The target is a Dabb family protein from a Clostridiales bacterium: MVRHIVAWDFREEYSDDEQKMYGDKIKRELENLKNLIEGIVSIEVLTKAMFSSDADILLDCIFEDEEAYKVYQSHPEHQRVATYVVRPRTCNRKCFDYYMD

The starting minibinder is: SEEIEREIENFRQALQSMIKQGLSEEDIEEFTMLFRILIALMEKFGMSKDQAADVVAELPPKLSEEEMRELLEELEQLQ

Here is the predicted structure of the unmutated complex.
Amino acid sequence: MVRHIVAWDFREEYSDDEQKMYGDKIKRELENLKNLIEGIVSIEVLTKAMFSSDADILLDCIFEDEEAYKVYQSHPEHQRVATYVVRPRTCNRKCFDYYMD
Amino acid sequence: SEEIEREIENFRQALQSMIKQGLSEEDIEEFTMLFRILIALMEKFGMSKDQAADVVAELPPKLSEEEMRELLEELEQLQ
């Protein structure tokens, strides 16, 4: 299995209501990819960052293997969500990819 | 270009998925408009997908739907 973790900040200094609205949509669209793309073992998006958090949004995704992760990267639904849902509301993307046992 | 053809194919497949899921006509129209702007930026200005995606990402927070439609019309008229 491989683990793919991504952290972002919100692109702008959004109000609390805006952060909730955009965060909820990002969470819903990314987590729904489990229903659309084979080989995702688990996917969770965290949007309720504590004051001590350095980032606003976290994706934590586990794939069956490297091939499943490559399929996800190029998948049309992942590309749509990344380009048109996530990217307009986020910045400072940092990615952490690890092998798992 | 090959990059543009890849983006067009990805759009077709994503659009088909949105329709199959029963997403709203409004969601589909917004996706289609943003995609057409992205392609026009790639074709008319020679932007990479990543460069065009950066420009497109600024549009929903800053422009109304009507303003984006006007921008698309202007971009598609460029030669």

The site was a mostly helical patch of the target. Binder helix 1 lay against target N32, L36, P76, E77 and R80, helix 2 covered R80 and Y84, and helix 3 ran past Q79, Y84, R87 and P88 toward the loop residue R11. Every verdict on binding here came from a prediction of the interface, so structures and outcomes alike were computed rather than measured.

Round 1 tried L34I, which was predicted to leave a much poorer binder than the starting design. Both side chains packed on target Y84 from helix 2. With isoleucine, binder F35 also met that ring, but binder V56 lost it and binder A14 came off target P76. Branching closer to the backbone may have shifted how the helices sat.

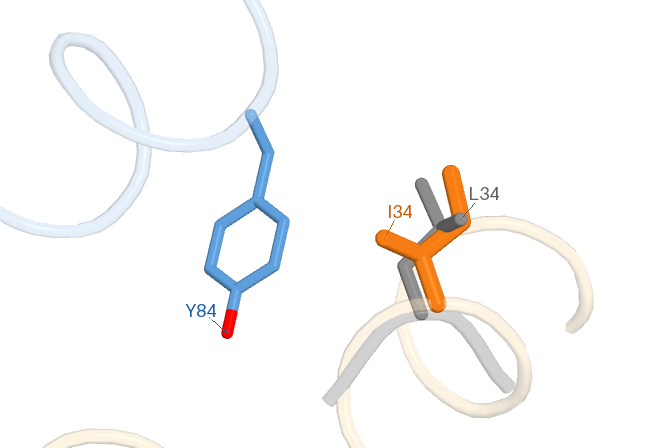
L34I beside target Y84, with the old side chain gray, the new one orange and target residues blue. In every panel, a dashed line is a polar contact in that particular model; only those that persist from model to model count as bonds in the text.

In round 2, the takeaway for Q21M was that predicted binding deteriorated sharply. The glutamine on helix 1 had hydrogen-bonded to target N32 and E77 while resting on L36. Methionine lay against N32 and L36 but had no amide to make those bonds, which likely explains the loss.

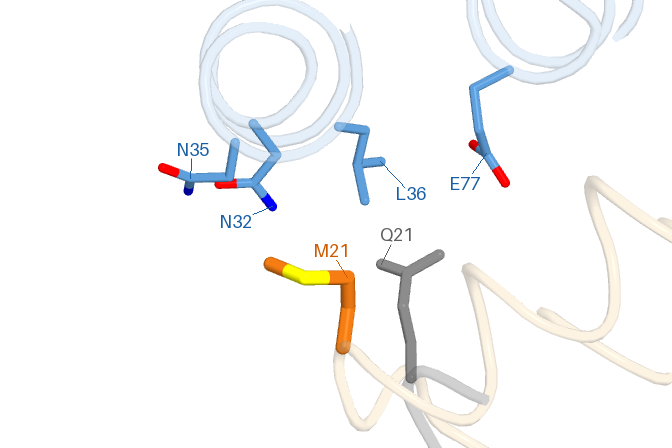
Q21M with target N32, N35, L36 and E77.

Round 3's A57G mutant honestly looked like a big step backward in the model. The alanine on helix 3 had nestled against target R87 and P88, whereas the glycine variant could not be placed reliably at all. Removing the methyl plausibly cost both packing and helix stability.

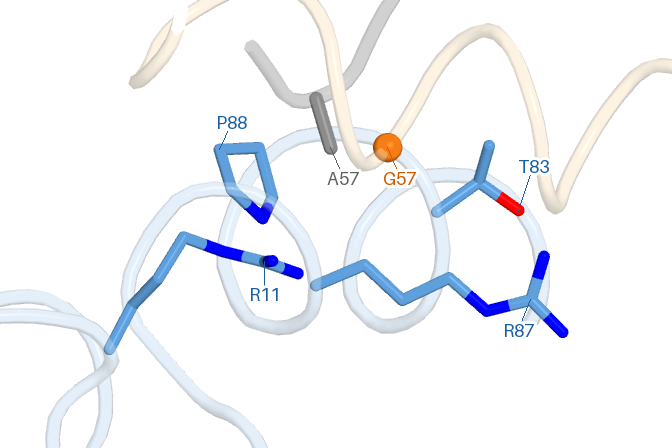
A57G with target R11, T83, R87 and P88.

My read on K49R, in round 4, was a probable gain in predicted affinity. The lysine on helix 3 had hydrogen-bonded to target Q79. Arginine instead bonded to and packed against target T83, despite bringing its positive charge near target R87. Its broad, flat tip may have suited that surface better. This became the running best.

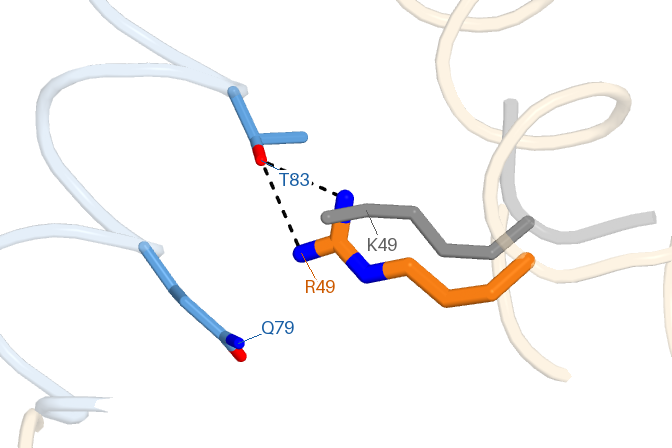
K49R with target Q79 and T83.

Checked in silico in round 5, A14F looked like a major downgrade. The alanine on helix 1 had fitted against target P76 and R80, and with phenylalanine no dependable complex emerged. I suspect there was simply no room for a ring.

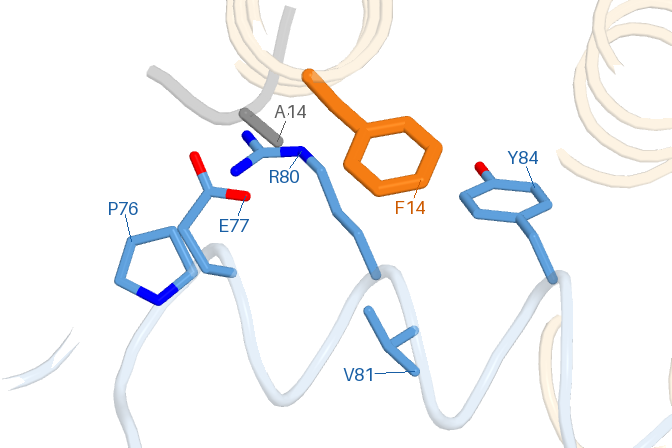
A14F with target P76, E77, R80, V81 and Y84.

After A57I in round 6, the binder was expected to lose affinity relative to the running best. Isoleucine still touched target R87 and P88, but over on helix 1, binder Q21 lost its hydrogen bond to target E77. The extra bulk may have nudged the whole binder. Taken with the glycine result, this suggested a spot sized for alanine.

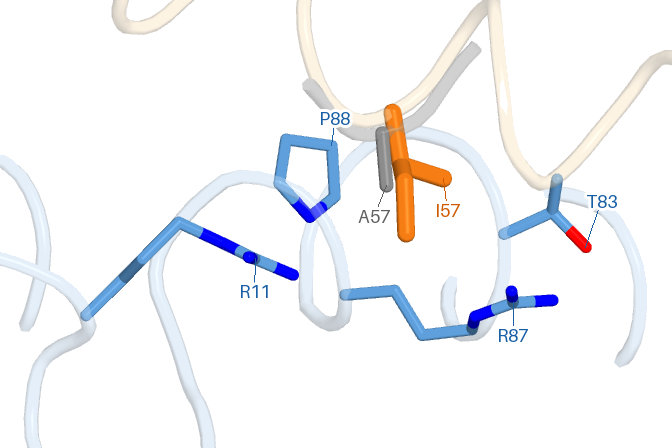
A57I with target R11, T83, R87 and P88.

Round 7 brought Q21H, predicted to leave a far poorer binder than the running best. Histidine kept the contact with target L36 but bonded to neither N32 nor E77, and binder D27 ended up near the like-charged target E29. Polarity alone was apparently not enough without glutamine's reach and geometry.

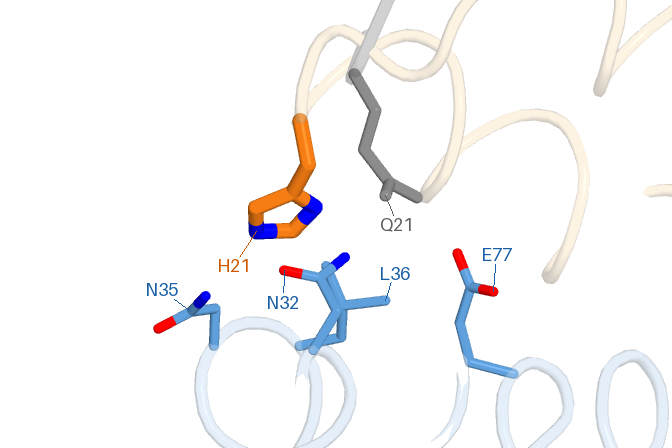
Q21H with target N32, N35, L36 and E77.

Round 8 paired E7I with Q21N, and the takeaway was a steep drop in predicted binding. Binder E7, on helix 1, had only grazed target Q79, and the double mutant had no trustworthy placement. Asparagine may have been too short to span target N32 and E77 as glutamine did, but the blame could not be divided between the changes.

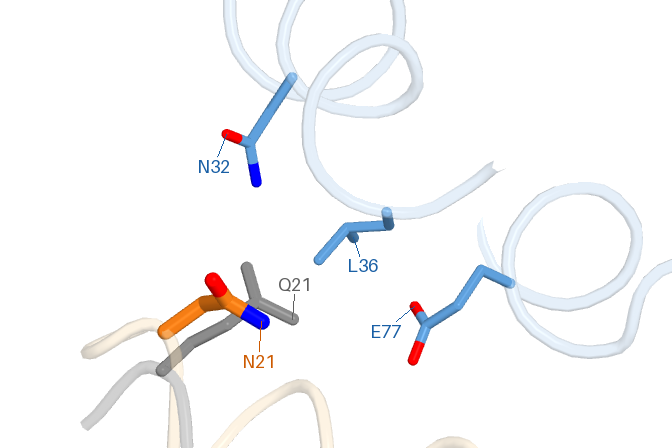
Q21N with target N32, L36 and E77.

In round 9, the E58D plus P60Q mutant looked like an improvement in the model. Both changes sat on helix 3. Aspartate kept glutamate's salt bridge to target R11, and glutamine lay on target P88 as proline had. Elsewhere, binder L38 picked up target Y84, D50 gained a salt bridge to target R87 and P61 met target Y14, while binder V56 left Y84. The helix may have settled differently, though neither change could be credited alone. Both were carried into the running best.

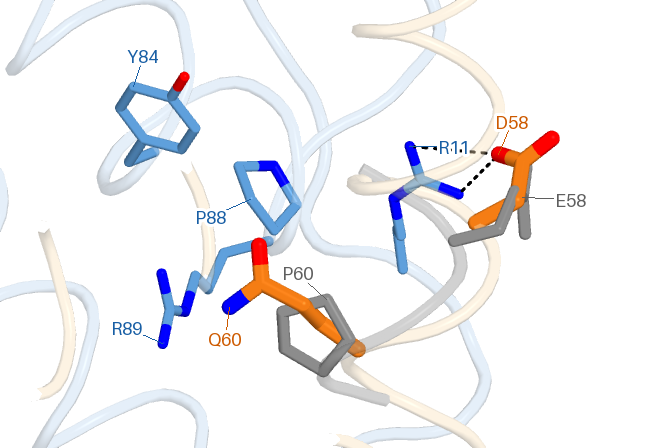
P60Q and E58D with target R11, Y84, P88 and R89.

Round 10 combined N10Q and R49F, which I read as a probable loss in computed affinity. On helix 1, glutamine kept asparagine's contacts with target P76 and Q79 and added a hydrogen bond to the backbone of target S74. Phenylalanine gave up arginine's hold on target T83 and leaned on Q79 instead. That trade may have outweighed the new bond, but neither change was tested separately.

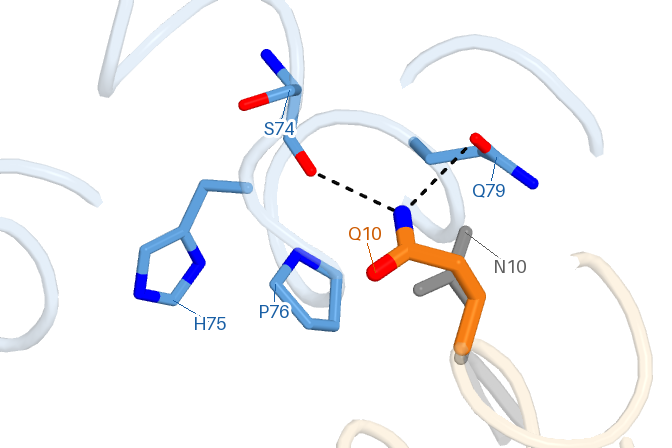
N10Q with target S74, H75, P76 and Q79.

F35R, checked in silico in round 11, came out as a severe downgrade. The phenylalanine on helix 2 had hardly reached target Y84. Arginine packed on it, but binder L38 lost that ring, R49 stopped packing on target T83 and P61 left target Y14. Putting a charge in place of an aromatic ring may have disturbed the neighboring residues or the binder's own packing.

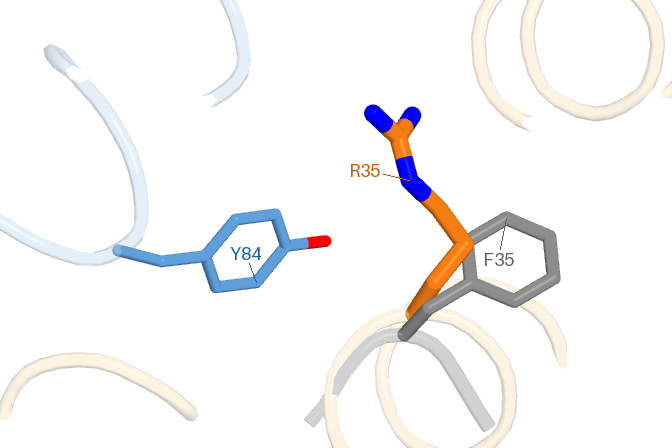
F35R beside target Y84.

After L38D in round 12, the binder showed rough parity with the running best in predicted affinity. Like leucine, the aspartate on helix 2 packed on target Y84, and it added a hydrogen bond there. Meanwhile binder R49 switched from target T83 to Y84, and binder D27 approached target E29. Gains and costs perhaps canceled, and the change was not kept.

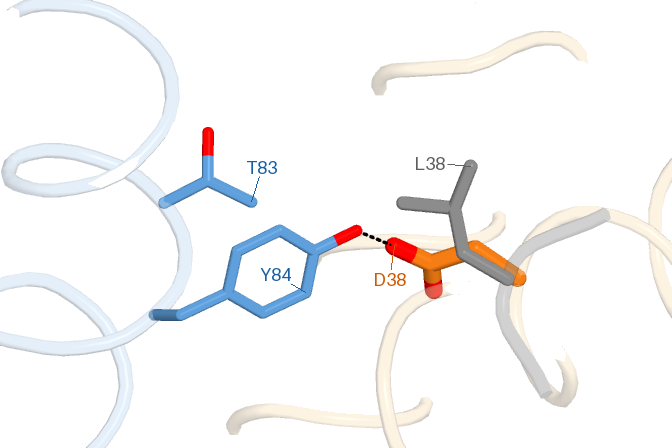
L38D with target T83 and Y84.

Round 13 tested E7M, and the prediction was a poorer binder than the running best. Glutamate had just brushed target Q79, while methionine made no consistent contact with the target. Binder R49 lost its packing on target T83, although V56 and Q60 gained contacts with target Y84. These mixed shifts did not clearly explain the result.

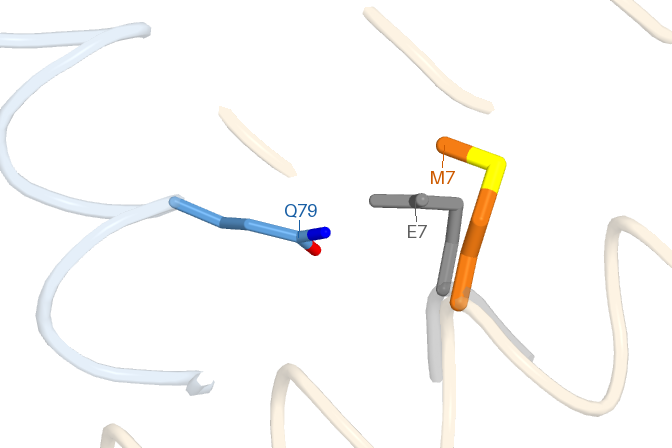
E7M beside target Q79.

The takeaway for N10M in round 14 was that predicted binding held about steady. Methionine kept the contact with target P76 and replaced asparagine's hydrogen bond to target Q79 with packing, while binder A53 came off target R87. That hydrogen bond seemed replaceable, but the running best stayed as it was.

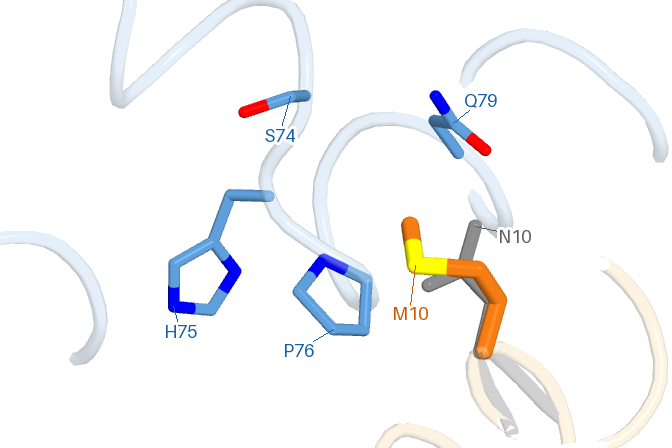
N10M with target S74, H75, P76 and Q79.

Round 15's P61S mutant looked like a step forward in the model. The proline on helix 3 had rested on the target loop residues E13 and Y14, whereas serine packed on target R11 and hydrogen-bonded to E13. Binder Q60 gained hydrogen bonds involving the backbone at target Y84 and R89, and V56 returned to Y84. Some contacts went, including binder D50's salt bridge to target R87. Serine can donate hydrogen bonds and constrains the backbone less than proline, which may have let this stretch fit the loops. It joined the running best.

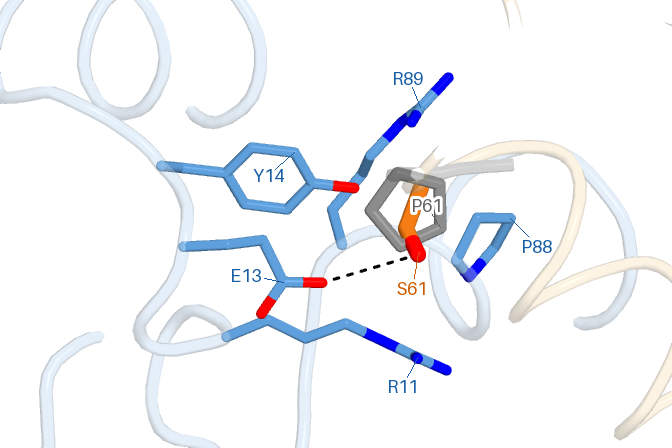
P61S with target R11, E13, Y14, P88 and R89.

For R49K in round 16, my read was a likely loss in modelled affinity. The restored lysine hydrogen-bonded to target Q79 and T83 but lacked arginine's packing on T83. Farther along, binder Q60 and S61 lost their bonds to target R89 and E13. This agreed with round 4 and suggested that arginine offered more than a charge and a hydrogen bond.

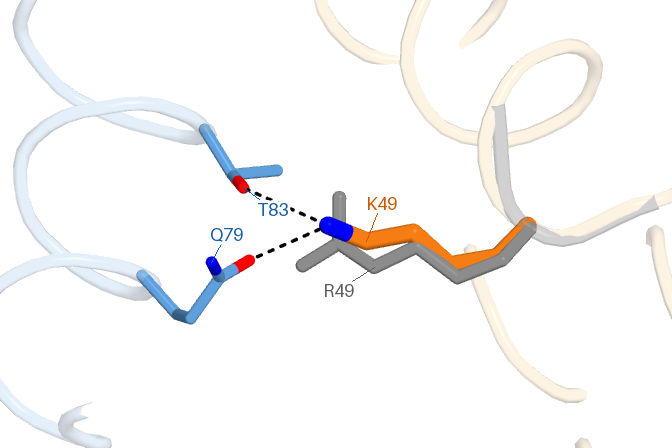
R49K with target Q79 and T83.

Round 17 checked M18D together with R49K in silico, and the pair looked like a drastic downgrade. The methionine on helix 1 had packed on target R80, and the variant yielded no reliable binding arrangement. Since R49K alone had done less damage, M18D probably added to it. An acid near an arginine sounds attractive, but short, charged aspartate could hardly replace methionine's long nonpolar surface.

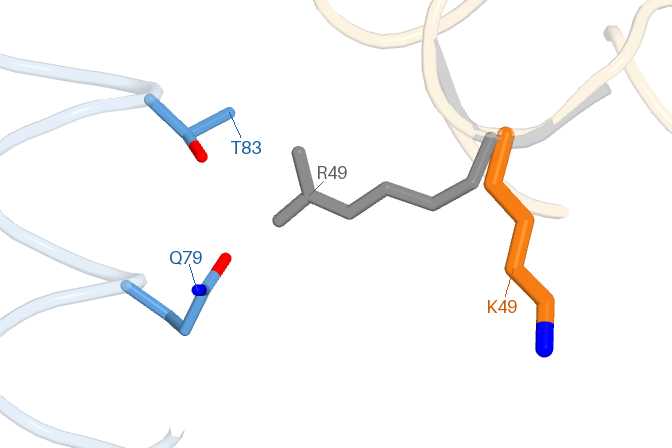
R49K with target Q79 and T83, the variant laid onto the earlier design's pose.

After D54W in round 18, the binder was expected to have lower affinity than the running best. The aspartate on helix 3 had formed a salt bridge with target R87, and tryptophan merely packed against it. The bonds from binder Q60 and S61 to target R89 and E13 also disappeared. Here charge pairing seemed worth more than a large ring.

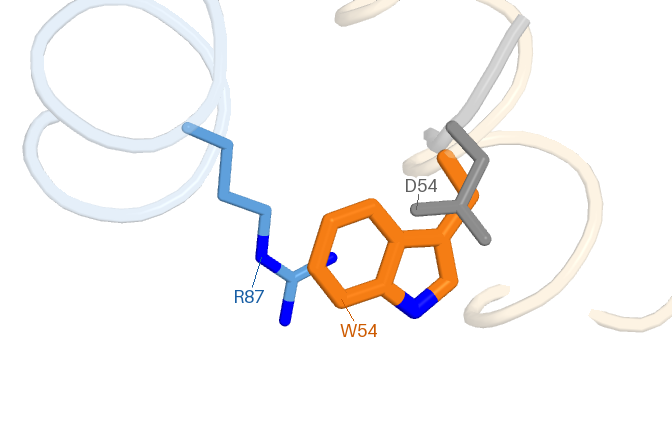
D54W beside target R87.

The best design overall was the one from round 15, carrying K49R, E58D, P60Q and P61S, all on helix 3. It had a confidently modelled interface and was predicted to bind far better than the start: SEEIEREIENFRQALQSMIKQGLSEEDIEEFTMLFRILIALMEKFGMSRDQAADVVADLQSKLSEEEMRELLEELEQLQ

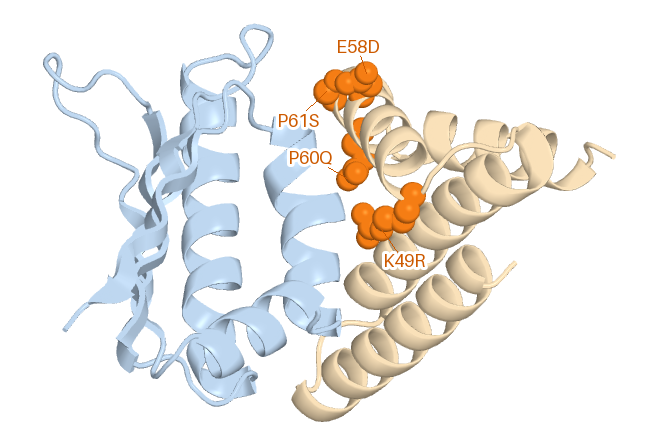
The final complex, with the target pale blue, the binder pale orange and side chains that differ from the start as orange spheres.

For this target, the predictions favored small alanines at binder positions 14 and 57, against target P76/R80 and R87/P88 respectively. They favored glutamine at binder 21 to bridge target N32 and E77, methionine at 18 on target R80, and leucine at 34 on target Y84, with F35 left beside it. Along binder helix 3, they preferred arginine at 49 on target T83, aspartate at 54 facing target R87, and serine at 61 by the target's R11/E13 loop. Binder D58, paired with target R11, and Q60, on target P88, were supported only in combination.

Binder positions 10 and 38 each tolerated a change in chemistry, while E7 was better left alone despite its slight contact. The things to avoid, by these predictions, were extra bulk at either alanine, glycine at 57, isoleucine at 34, a charge at 18 or 35, and replacements that gave up Q21's hydrogen bonds or D54's salt bridge.